Side-chain choices in an antibody against Acetobacter YjgF

The target was the translation initiation inhibitor YjgF from Acetobacter: MKDKTLTRNARSAASRPHVVQTMGGFVLEGLYAPQFRGMELADQCRAAFEEAVPLLEAHDLTLRDVSRIVCHIADADEFPASFPVFRQFFSTTSPGMTMMWLKNAPSSVPKIMIDLIINVPQDEELEAGAGF

The starting binder was an antibody Fv: VH: EVQLVQSGAEVKKPGSSVKVSCKASGYIFTIFYISWVRQAPGQGLEWMGVIEPYDGETNYAQKFQGRVTITADESTSTAYMELSSLRSEDTAVYYCARLDLIQLPALDYWGQGTLVTVSS VL: NFMLTQPHSVSESPGKTVTISCTRSSGSKGKLVVQWYQQRPGSAPTTVIYENTLRPSGVPDRFSGSIDSSSNSASLTISGLKTEDEADYYCQSTDFINFLMVFGGGTKLTVL

In silico complex, binder last:
């Protein structure tokens, strides 16, 4: 298992959610429920996706463009309750999911933080993408 | 349609290794995890491990830690399970199965199974 | 790092209702989220219930699932039992901290 705990902690402490342009698309980094304190993980997850919508729209993107959900999870016991939320927001698409665990997280951080990866097809990829 | 097609049955001697393949089609290979589950004759399902093909990360059941290696080759959309130091109790049908974490959080499609017989 | 315990076998007559239990070992943390798989002889398993109560498309509504958090258990209920329901049934749950999937020992359902 990769050691990603320090990277996740650094990002969660440093910045507000923002879109970063990448070589093949975009990443919405550092997404979380703005009012997370006192919320169960599933409710934080729902609020985080609701927060994502206007941030993506500012870049002419939507949740339908998401190819991968990266979850940074501080409360593993509550995490299984989030599956209906993922289905709610991604009912018509099949993004991948990567799960990363934040061990010994203090209550001062969100129970879940999310990065959304968006791969934008290039003209070459569209032409070459006939196979699986 | 989603398909997982496994390699054919194998007969192995104790102490050897076996490598079973699982070729996926009908979906984007890196989106879903692949689990390996075995079933000895007349016995229940036993989970062995899982791989995320996107980054090659694996998790193994403690019973198989050190003997099992699960890999994935994105270029061929194929997952592999290798079990080493085979013993007679490793005689089983070995399944690969796709783990959907979004639409149906379960092992939603299964391969046909590969019988591995370990005998001296 | 937990176990799931099922009865070894259950039997019931066609048209009746059967319930198969699945109990998670004591000391386990987290919400119990259970999947149920049906395995007919000679075939790979198929999903009949996921997330405790939900049915995949194509699974008849006479299959239902429930949980009882106070007893740390889940149940699969099959009403209007048909001879084609004769199969092995497995419950399954995942420890997401360690990403360990756990199966119950399986229950053989006989339809008399």
């Amino acid at each position: 298992m990769k050691d990603k705990t320090l990277t996740r902690n650094a990002r969660s402490a440093a910045s507000r959610p923002h879109v970063v342009q990448t070589m093949g698309g975009f990443v919405l980094e550092g997404l979380y429920a703005p009012q997370f304190r006192g919320m169960e993980l599933a409710d934080q997850c729902r609020a985080a996706f609701e927060e994502a919508v206007p941030l993506l729209e500012a870049h002419d993107l939507t949740l339908r463009d998401v190819s991968r959900i990266v979850c940074h999870i501080a409360d593993a016991d509550e995490f299984p309750a989030s599956f209906p939320v993922f289905r709610q927001f991604f009912s018509t698409t099949s993004p991948g999911m990567t799960m990363m665990w934040l061990k010994n997280a203090p209550s001062s951080v969100p129970k879940i933080m999310i990065d959304l990866i968006i791969n934008v097809p290039q003209d070459e990829e569209l032409e070459a993408g006939a196979g699986f | 349609e989603v398909q997982l097609v496994q390699s054919g049955a194998e007969v192995k001697k104790p102490g050897s290794s076996v490598k079973v393949s699982c070729k996926a089609s009908g979906y984007i290979f890196t989106i879903f995890y692949i689990s390996w589950v075995r079933q000895a004759p007349g016995q229940g399902l036993e989970w062995m491990g899982v791989i995320e093909p996107y980054d090659g990360e694996t998790n193994y059941a403690q019973k198989f830690q050190g003997r099992v290696t699960i890999t994935a080759d994105e270029s061929t959309s194929t997952a592999y399970m290798e079990l080493s130091s085979l013993r007679s109790e490793d005689t089983a049908v070995y399944y690969c199965a796709r783990l959907d974490l979004i639409q149906l959080p379960a092992l939603d499609y299964w391969g046909q199974g590969t019988l591995v017989t370990v005998s001296s | 790092n937990f176990m799931l315990t099922q009865p070894h076998s259950v039997s019931e007559s066609p048209g009746k209702t059967v319930t198969i239990s699945c109990t998670r070992s004591s000391g386990s943390k987290g919400k119990l989220v259970v999947q149920w798989y049906q395995q007919r002889p000679g075939s790979a398993p198929t999903t009949v219930i996921y997330e405790n109560t939900l049915r995949p498309s194509g699974v008849p509504d006479r299959f239902s699932g429930s949980i009882d958090s106070s007893s740390n258990s889940a149940s699969l209920t099959i009403s209007g039992l048909k001879t084609e329901d004769e199969a092995d049934y497995y419950c399954q749950s995942t420890d997401f901290i360690n990403f360990l999937m756990v199966f119950g020992g399986g229950t053989k359902l006989t339809v008399l």

The site combined a helical region around target Phe79, Pro80 and Phe83, strands carrying Arg68 and Gly96 through Trp101, and nearby loops. All structures and binding effects described here were computed, not measured. Numbering is sequential along each chain, without an antibody scheme. Each round compared one substitution with the reference, the best design so far.

The first round tried heavy-chain Y33V in CDR-H1, where the tyrosine hydrogen-bonded to the backbone of target Met97. Predicted affinity decreased sharply. Valine made no lasting contact, and heavy-chain Glu52 lost its links to target Arg68 and Thr98, suggesting that the tyrosine also steadied its neighbours.

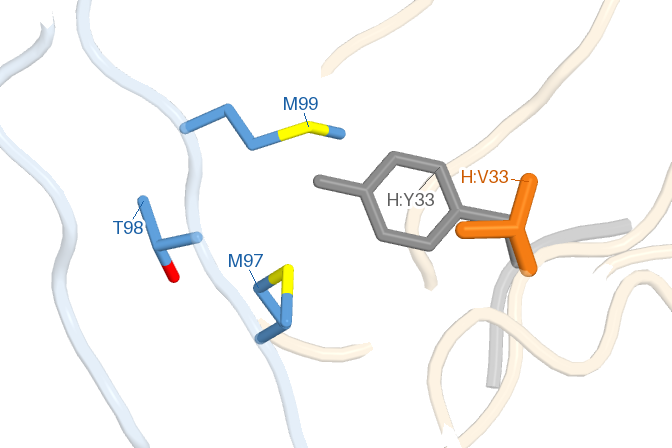
Heavy-chain Y33V is shown with the old side chain in gray, the new one in orange, and target Met97, Thr98 and Met99 in blue. Dashes in these pictures mark polar contacts in a single prediction; the text counts only contacts that most of the models share.

Light-chain G30N replaced a CDR-L1 glycine that grazed target Asp77. Predicted affinity was essentially unchanged, and glycine stayed. Asparagine only brushed target Ala76, Asp77 and Pro80, probably too lightly to matter.

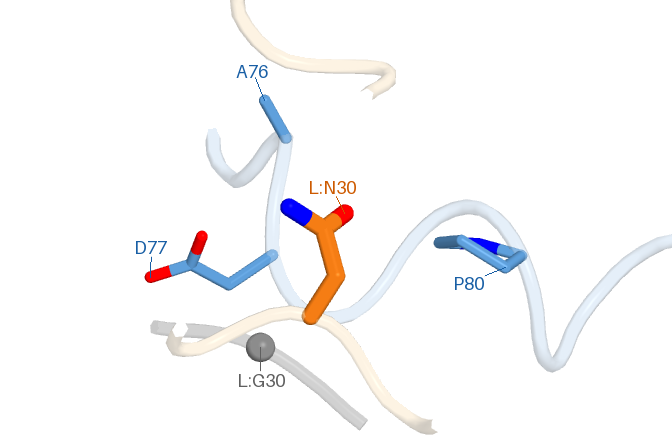
Light-chain G30N is shown with target Ala76, Asp77 and Pro80.

Light-chain F96I altered a CDR-L3 phenylalanine nestled among target Phe79, Pro80, Phe83, Met99 and Trp101. This was expected to hurt greatly. The variant could not be placed reliably on the target, so its contacts were uncertain; isoleucine may have been a poor substitute for a broad ring in this aromatic patch.

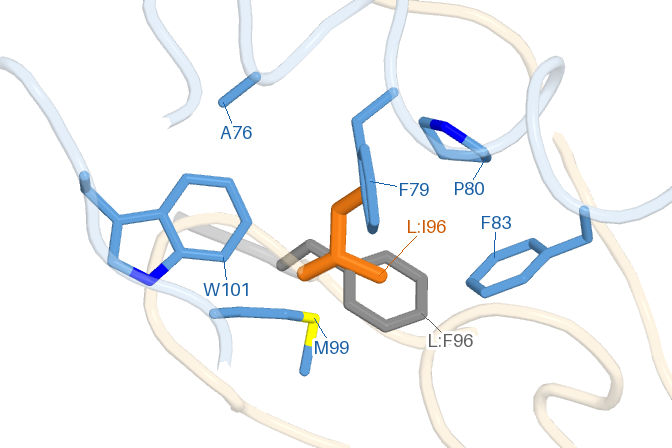
Light-chain F96I is laid onto the reference pose, near target Phe79, Phe83 and Trp101.

In CDR-H2, heavy-chain E57D shortened a glutamate lying against target Lys2. Predicted affinity held level, and the substitution was set aside. Aspartate kept the contact and added a salt bridge to that lysine, perhaps worth little so near a potentially mobile chain end.

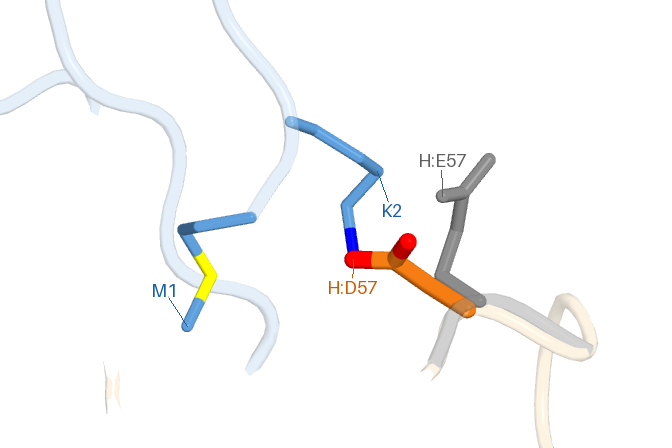
Heavy-chain E57D is shown with target Met1 and Lys2.

Next came heavy-chain I31N, at a CDR-H1 isoleucine resting on target Gly96. Predicted affinity increased, and this variant became the reference. Asparagine hydrogen-bonded to the backbone of target Ser94 and packed against Pro95 and Gly96, while heavy-chain Phe32 gained contact with target Ser94. An amide likely suited this loop because it could pair with exposed backbone, which a hydrocarbon cannot do.

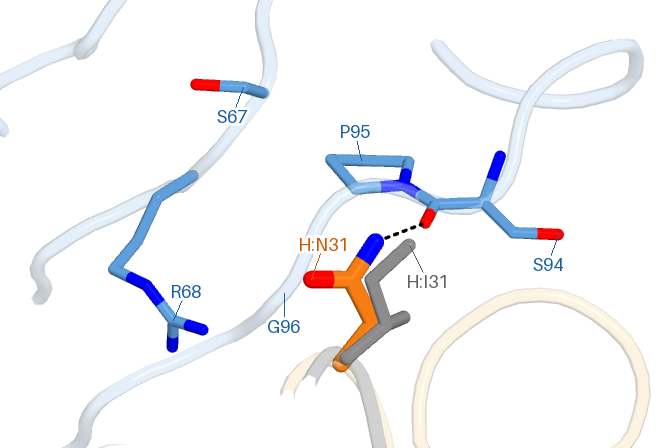
Heavy-chain I31N is shown with target Ser94, Pro95 and Gly96.

Heavy-chain E57M removed the charge from the position touching target Lys2. It was expected neither to help nor to hurt, so glutamate remained. Methionine touched the same lysine, and the similar showing of all three residues suggested that charge mattered little here.

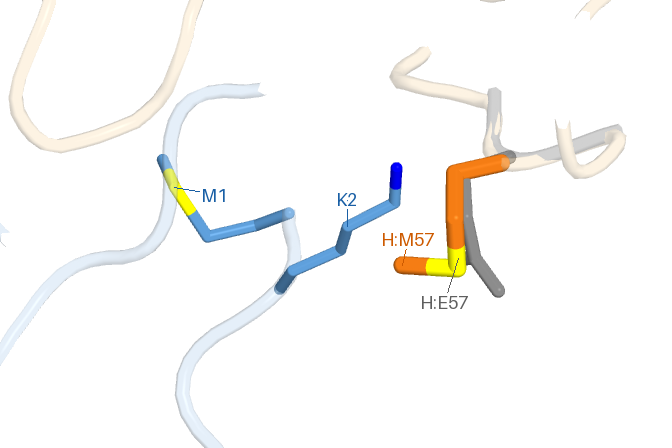
Heavy-chain E57M is shown with target Met1 and Lys2.

Heavy-chain Y33F took just the hydroxyl from the tyrosine bonded to the backbone of target Met97. Predicted affinity decreased. Phenylalanine only skimmed target Met97 and Met99, and heavy-chain Glu52 lost its hydrogen bond to target Thr98. Set beside the larger loss with valine, this suggested that both ring and hydroxyl contributed.

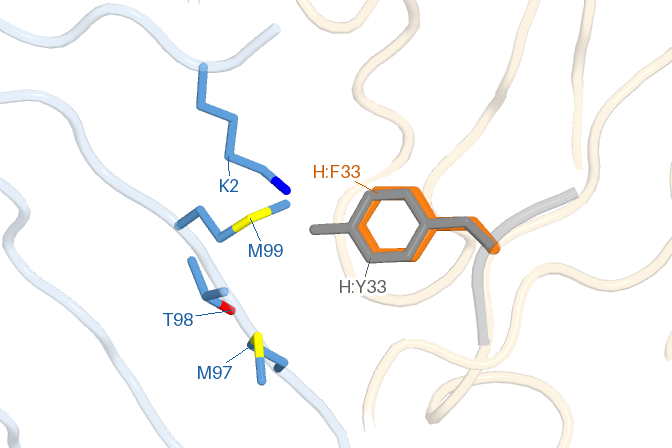
Heavy-chain Y33F is shown with target Met97, Thr98 and Met99.

Heavy-chain D55V changed a CDR-H2 aspartate that had no persistent contact with the target. The substitution was expected to hurt. Valine found no partner either; heavy-chain Tyr54 now touched target Lys2, but heavy-chain Tyr33 lost its bond to target Met97. The effect was probably indirect, perhaps through the shape of the loop.

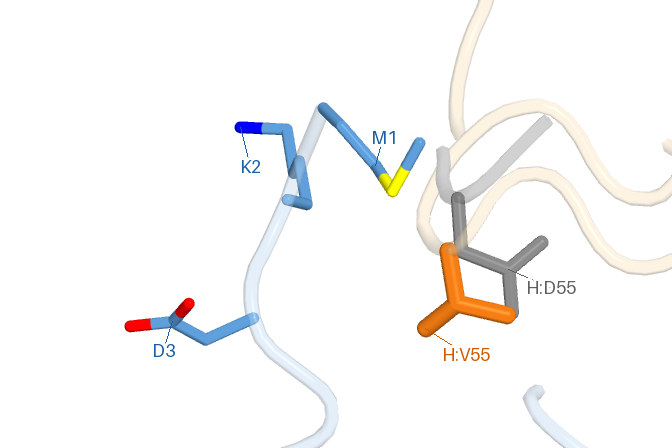
Heavy-chain D55V is shown with target Met1, Lys2 and Asp3.

Light-chain F96L put leucine in place of the ring seated in the target's aromatic patch. A decrease in predicted affinity followed. Leucine still reached target Phe79, Phe83, Met99 and Trp101, but missed Pro80. Although light-chain Ile97 gained contact with target Trp101, heavy-chain Glu52 lost its bond to target Thr98 and heavy-chain Leu101 left target Phe83. Hydrophobicity alone apparently could not reproduce the ring's fit.

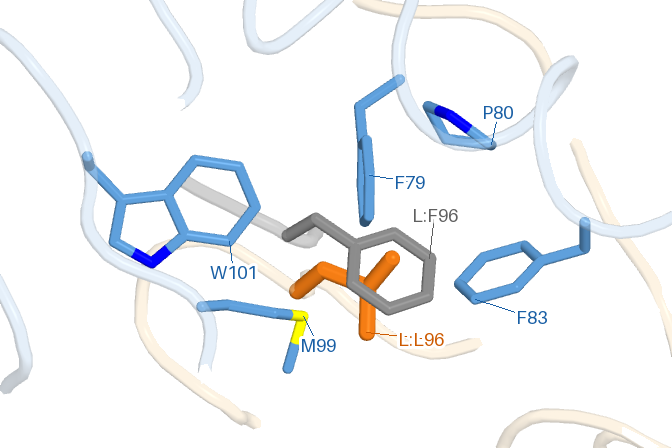
Light-chain F96L is shown with target Phe79, Pro80, Phe83, Met99 and Trp101.

Heavy-chain E52N replaced the CDR-H2 glutamate that formed a salt bridge with target Arg68 and both touched and hydrogen-bonded to Thr98. This was expected to help, and it joined I31N in the reference. Asparagine kept only the hydrogen bond. Heavy-chain Tyr33 moved its backbone bond from target Met97 to Met99 and packed there, light-chain Phe99 reached target Trp101, and heavy-chain Phe32 left target Ser94. The shorter, neutral side chain may have allowed a fit against the strand that outweighed the lost salt bridge.

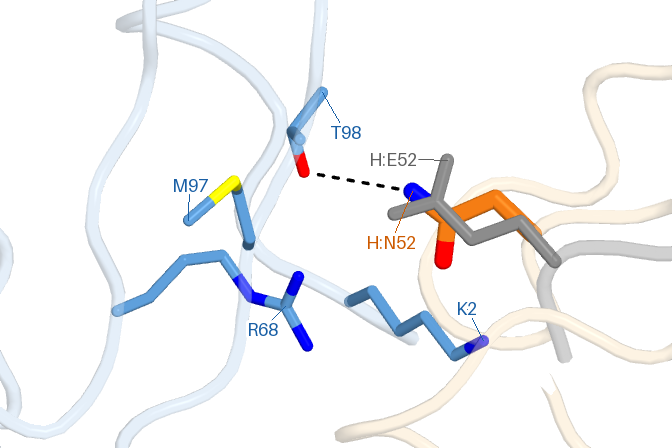
Heavy-chain E52N is shown with target Arg68, Met97 and Thr98.

In CDR-H3, heavy-chain L104I exchanged a leucine lacking any stable target contact for its isomer. Predicted affinity hardly moved, and leucine was retained. Isoleucine also stayed clear of the target, which likely made the different branching unimportant.

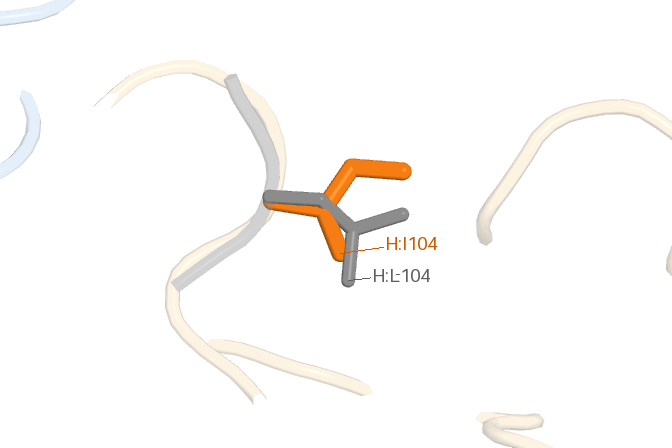
Heavy-chain L104I is shown, with no target residue close enough to draw.

Light-chain F96I was then tried on the updated reference, whose phenylalanine still touched target Phe79, Pro80, Phe83, Met99 and Trp101. Predicted affinity again decreased steeply. Isoleucine reached only Met99. Heavy-chain Phe32 and Ile102 gained contacts with target Ser94 and Arg87 respectively, but heavy-chain Tyr33 and Asn52 lost their hydrogen bonds, and heavy-chain Leu101 lost contact with target Met99. The ring thus seemed to help position both antibody chains.

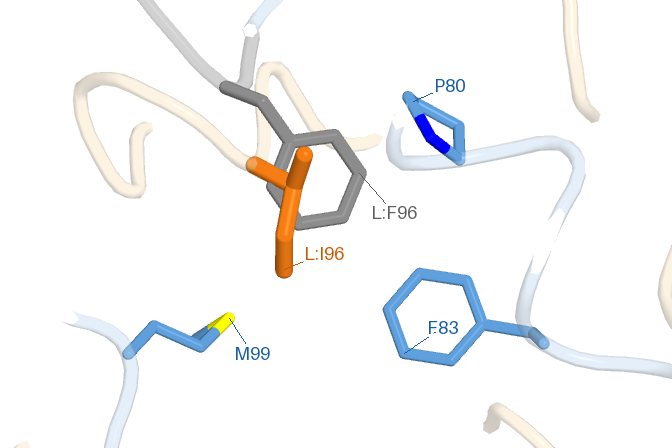
Light-chain F96I is shown with target Pro80, Phe83 and Met99, the reference binder laid onto the variant's pose.

Heavy-chain Y54D placed an acid where a CDR-H2 tyrosine leaned on target Arg68. The expected effect was neutral, and the reference stood. Aspartate kept that contact and formed a salt bridge with the arginine, plausibly an even trade of aromatic packing for charge pairing.

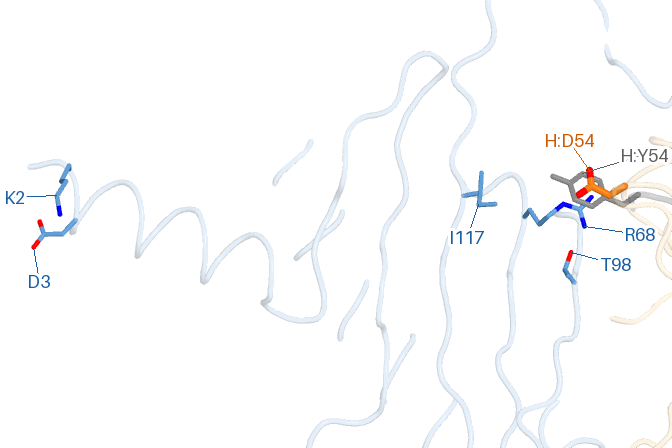
Heavy-chain Y54D is shown with target Arg68, Thr98 and Ile117.

Light-chain G30K introduced a long, positive side chain at the glycine that grazed target Asp77. It was expected to hurt. Lysine lay against Asp77 without forming a salt bridge, and light-chain Phe99 lost contact with target Trp101. Since asparagine had been tolerated, lysine's length or charge was a likelier cause than a strict need for glycine.

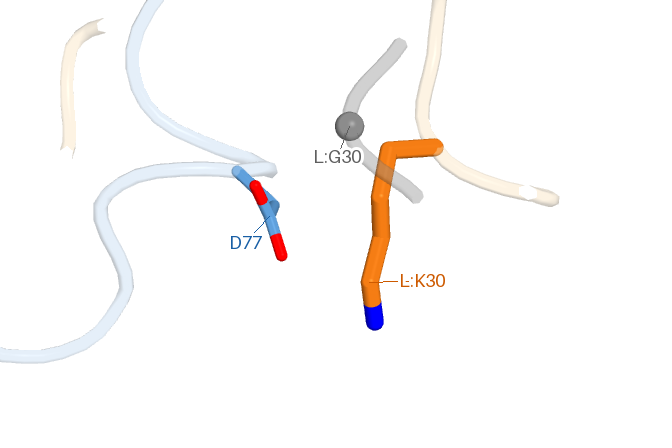
Light-chain G30K is shown with target Asp77.

With light-chain F96V, a small branched residue replaced the ring spanning the target's helix and strand. Predicted affinity decreased greatly. Valine touched target Phe79, Pro80 and Trp101 but not Phe83 or Met99, and hydrogen bonds from heavy-chain Tyr33, Asn52 and Gln103 to target Met99, Thr98 and Ser91 disappeared. Valine and isoleucine both branch next to the backbone, which may explain why they filled this space less well than leucine.

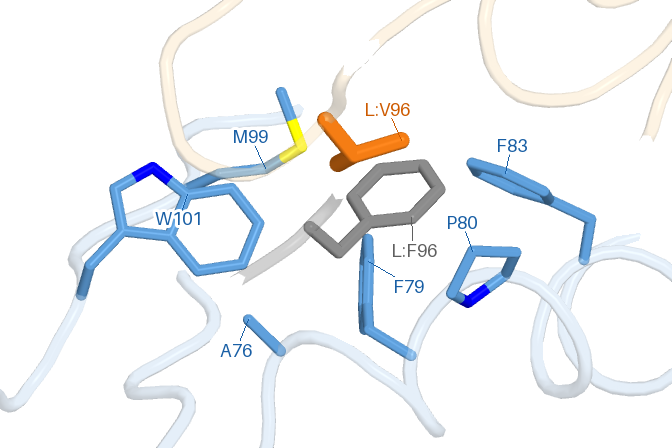
Light-chain F96V is shown with target Phe79, Pro80, Phe83, Met99 and Trp101.

Light-chain I97R changed a CDR-L3 isoleucine that rested against target Ala76. Predicted affinity increased, and the substitution was carried forward. Arginine preserved that contact and formed a salt bridge with target Asp77, while light-chain Lys31 and Glu51 gained contacts with target Glu78 and Pro84 respectively. Its hydrocarbon stem probably did the isoleucine's job while its charged tip reached the acid.

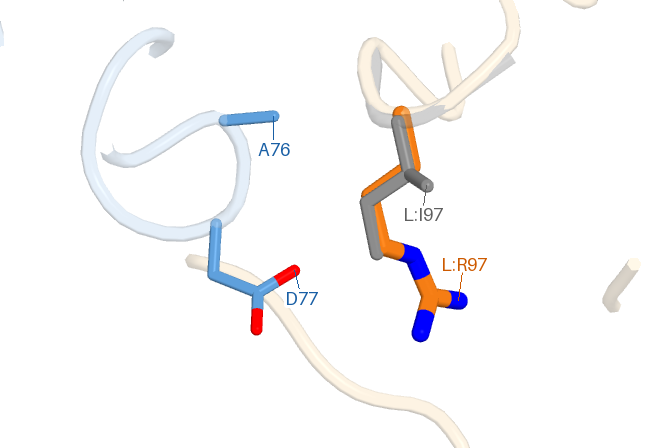
Light-chain I97R is shown with target Ala76 and Asp77.

The best design combined heavy-chain I31N and E52N with light-chain I97R, and had a confidently modelled interface and much higher predicted affinity than the start: VH: EVQLVQSGAEVKKPGSSVKVSCKASGYIFTNFYISWVRQAPGQGLEWMGVINPYDGETNYAQKFQGRVTITADESTSTAYMELSSLRSEDTAVYYCARLDLIQLPALDYWGQGTLVTVSS VL: NFMLTQPHSVSESPGKTVTISCTRSSGSKGKLVVQWYQQRPGSAPTTVIYENTLRPSGVPDRFSGSIDSSSNSASLTISGLKTEDEADYYCQSTDFRNFLMVFGGGTKLTVL

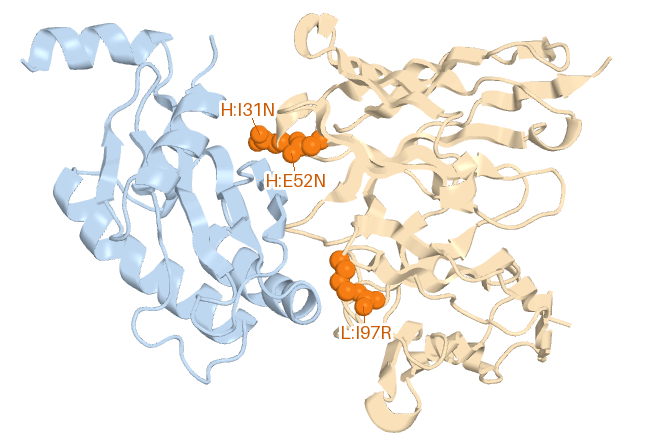
The final complex is shown with the target in pale blue, the binder in pale orange, and the side chains that differ from the start as orange spheres.

Against this target, the predictions favored an aromatic anchor surrounded by well-placed polar groups. Light-chain Phe96 filled the patch formed by target Phe79, Pro80, Phe83, Met99 and Trp101, and heavy-chain Tyr33 tied its hydroxyl to the strand backbone. Asparagines were favored at heavy-chain positions 31 and 52, bonding to the target's Ser94 backbone and to Thr98, as was arginine at light-chain position 97, opposite target Asp77. Hydrophobic packing by heavy-chain Leu101, Ile102 and Pro105, bonds from heavy-chain Gln103 to the target backbone, and a salt bridge from light-chain Glu51 to target Arg87 also supported the modelled interface, though these positions were never varied.

The predictions disfavored aliphatic replacements for light-chain Phe96, loss of the hydroxyl or ring at heavy-chain Tyr33, valine at heavy-chain position 55 and lysine at light-chain position 30. New salt bridges from heavy-chain positions 54 and 57 brought no predicted gain, so a charge pair alone was not enough to make a design better.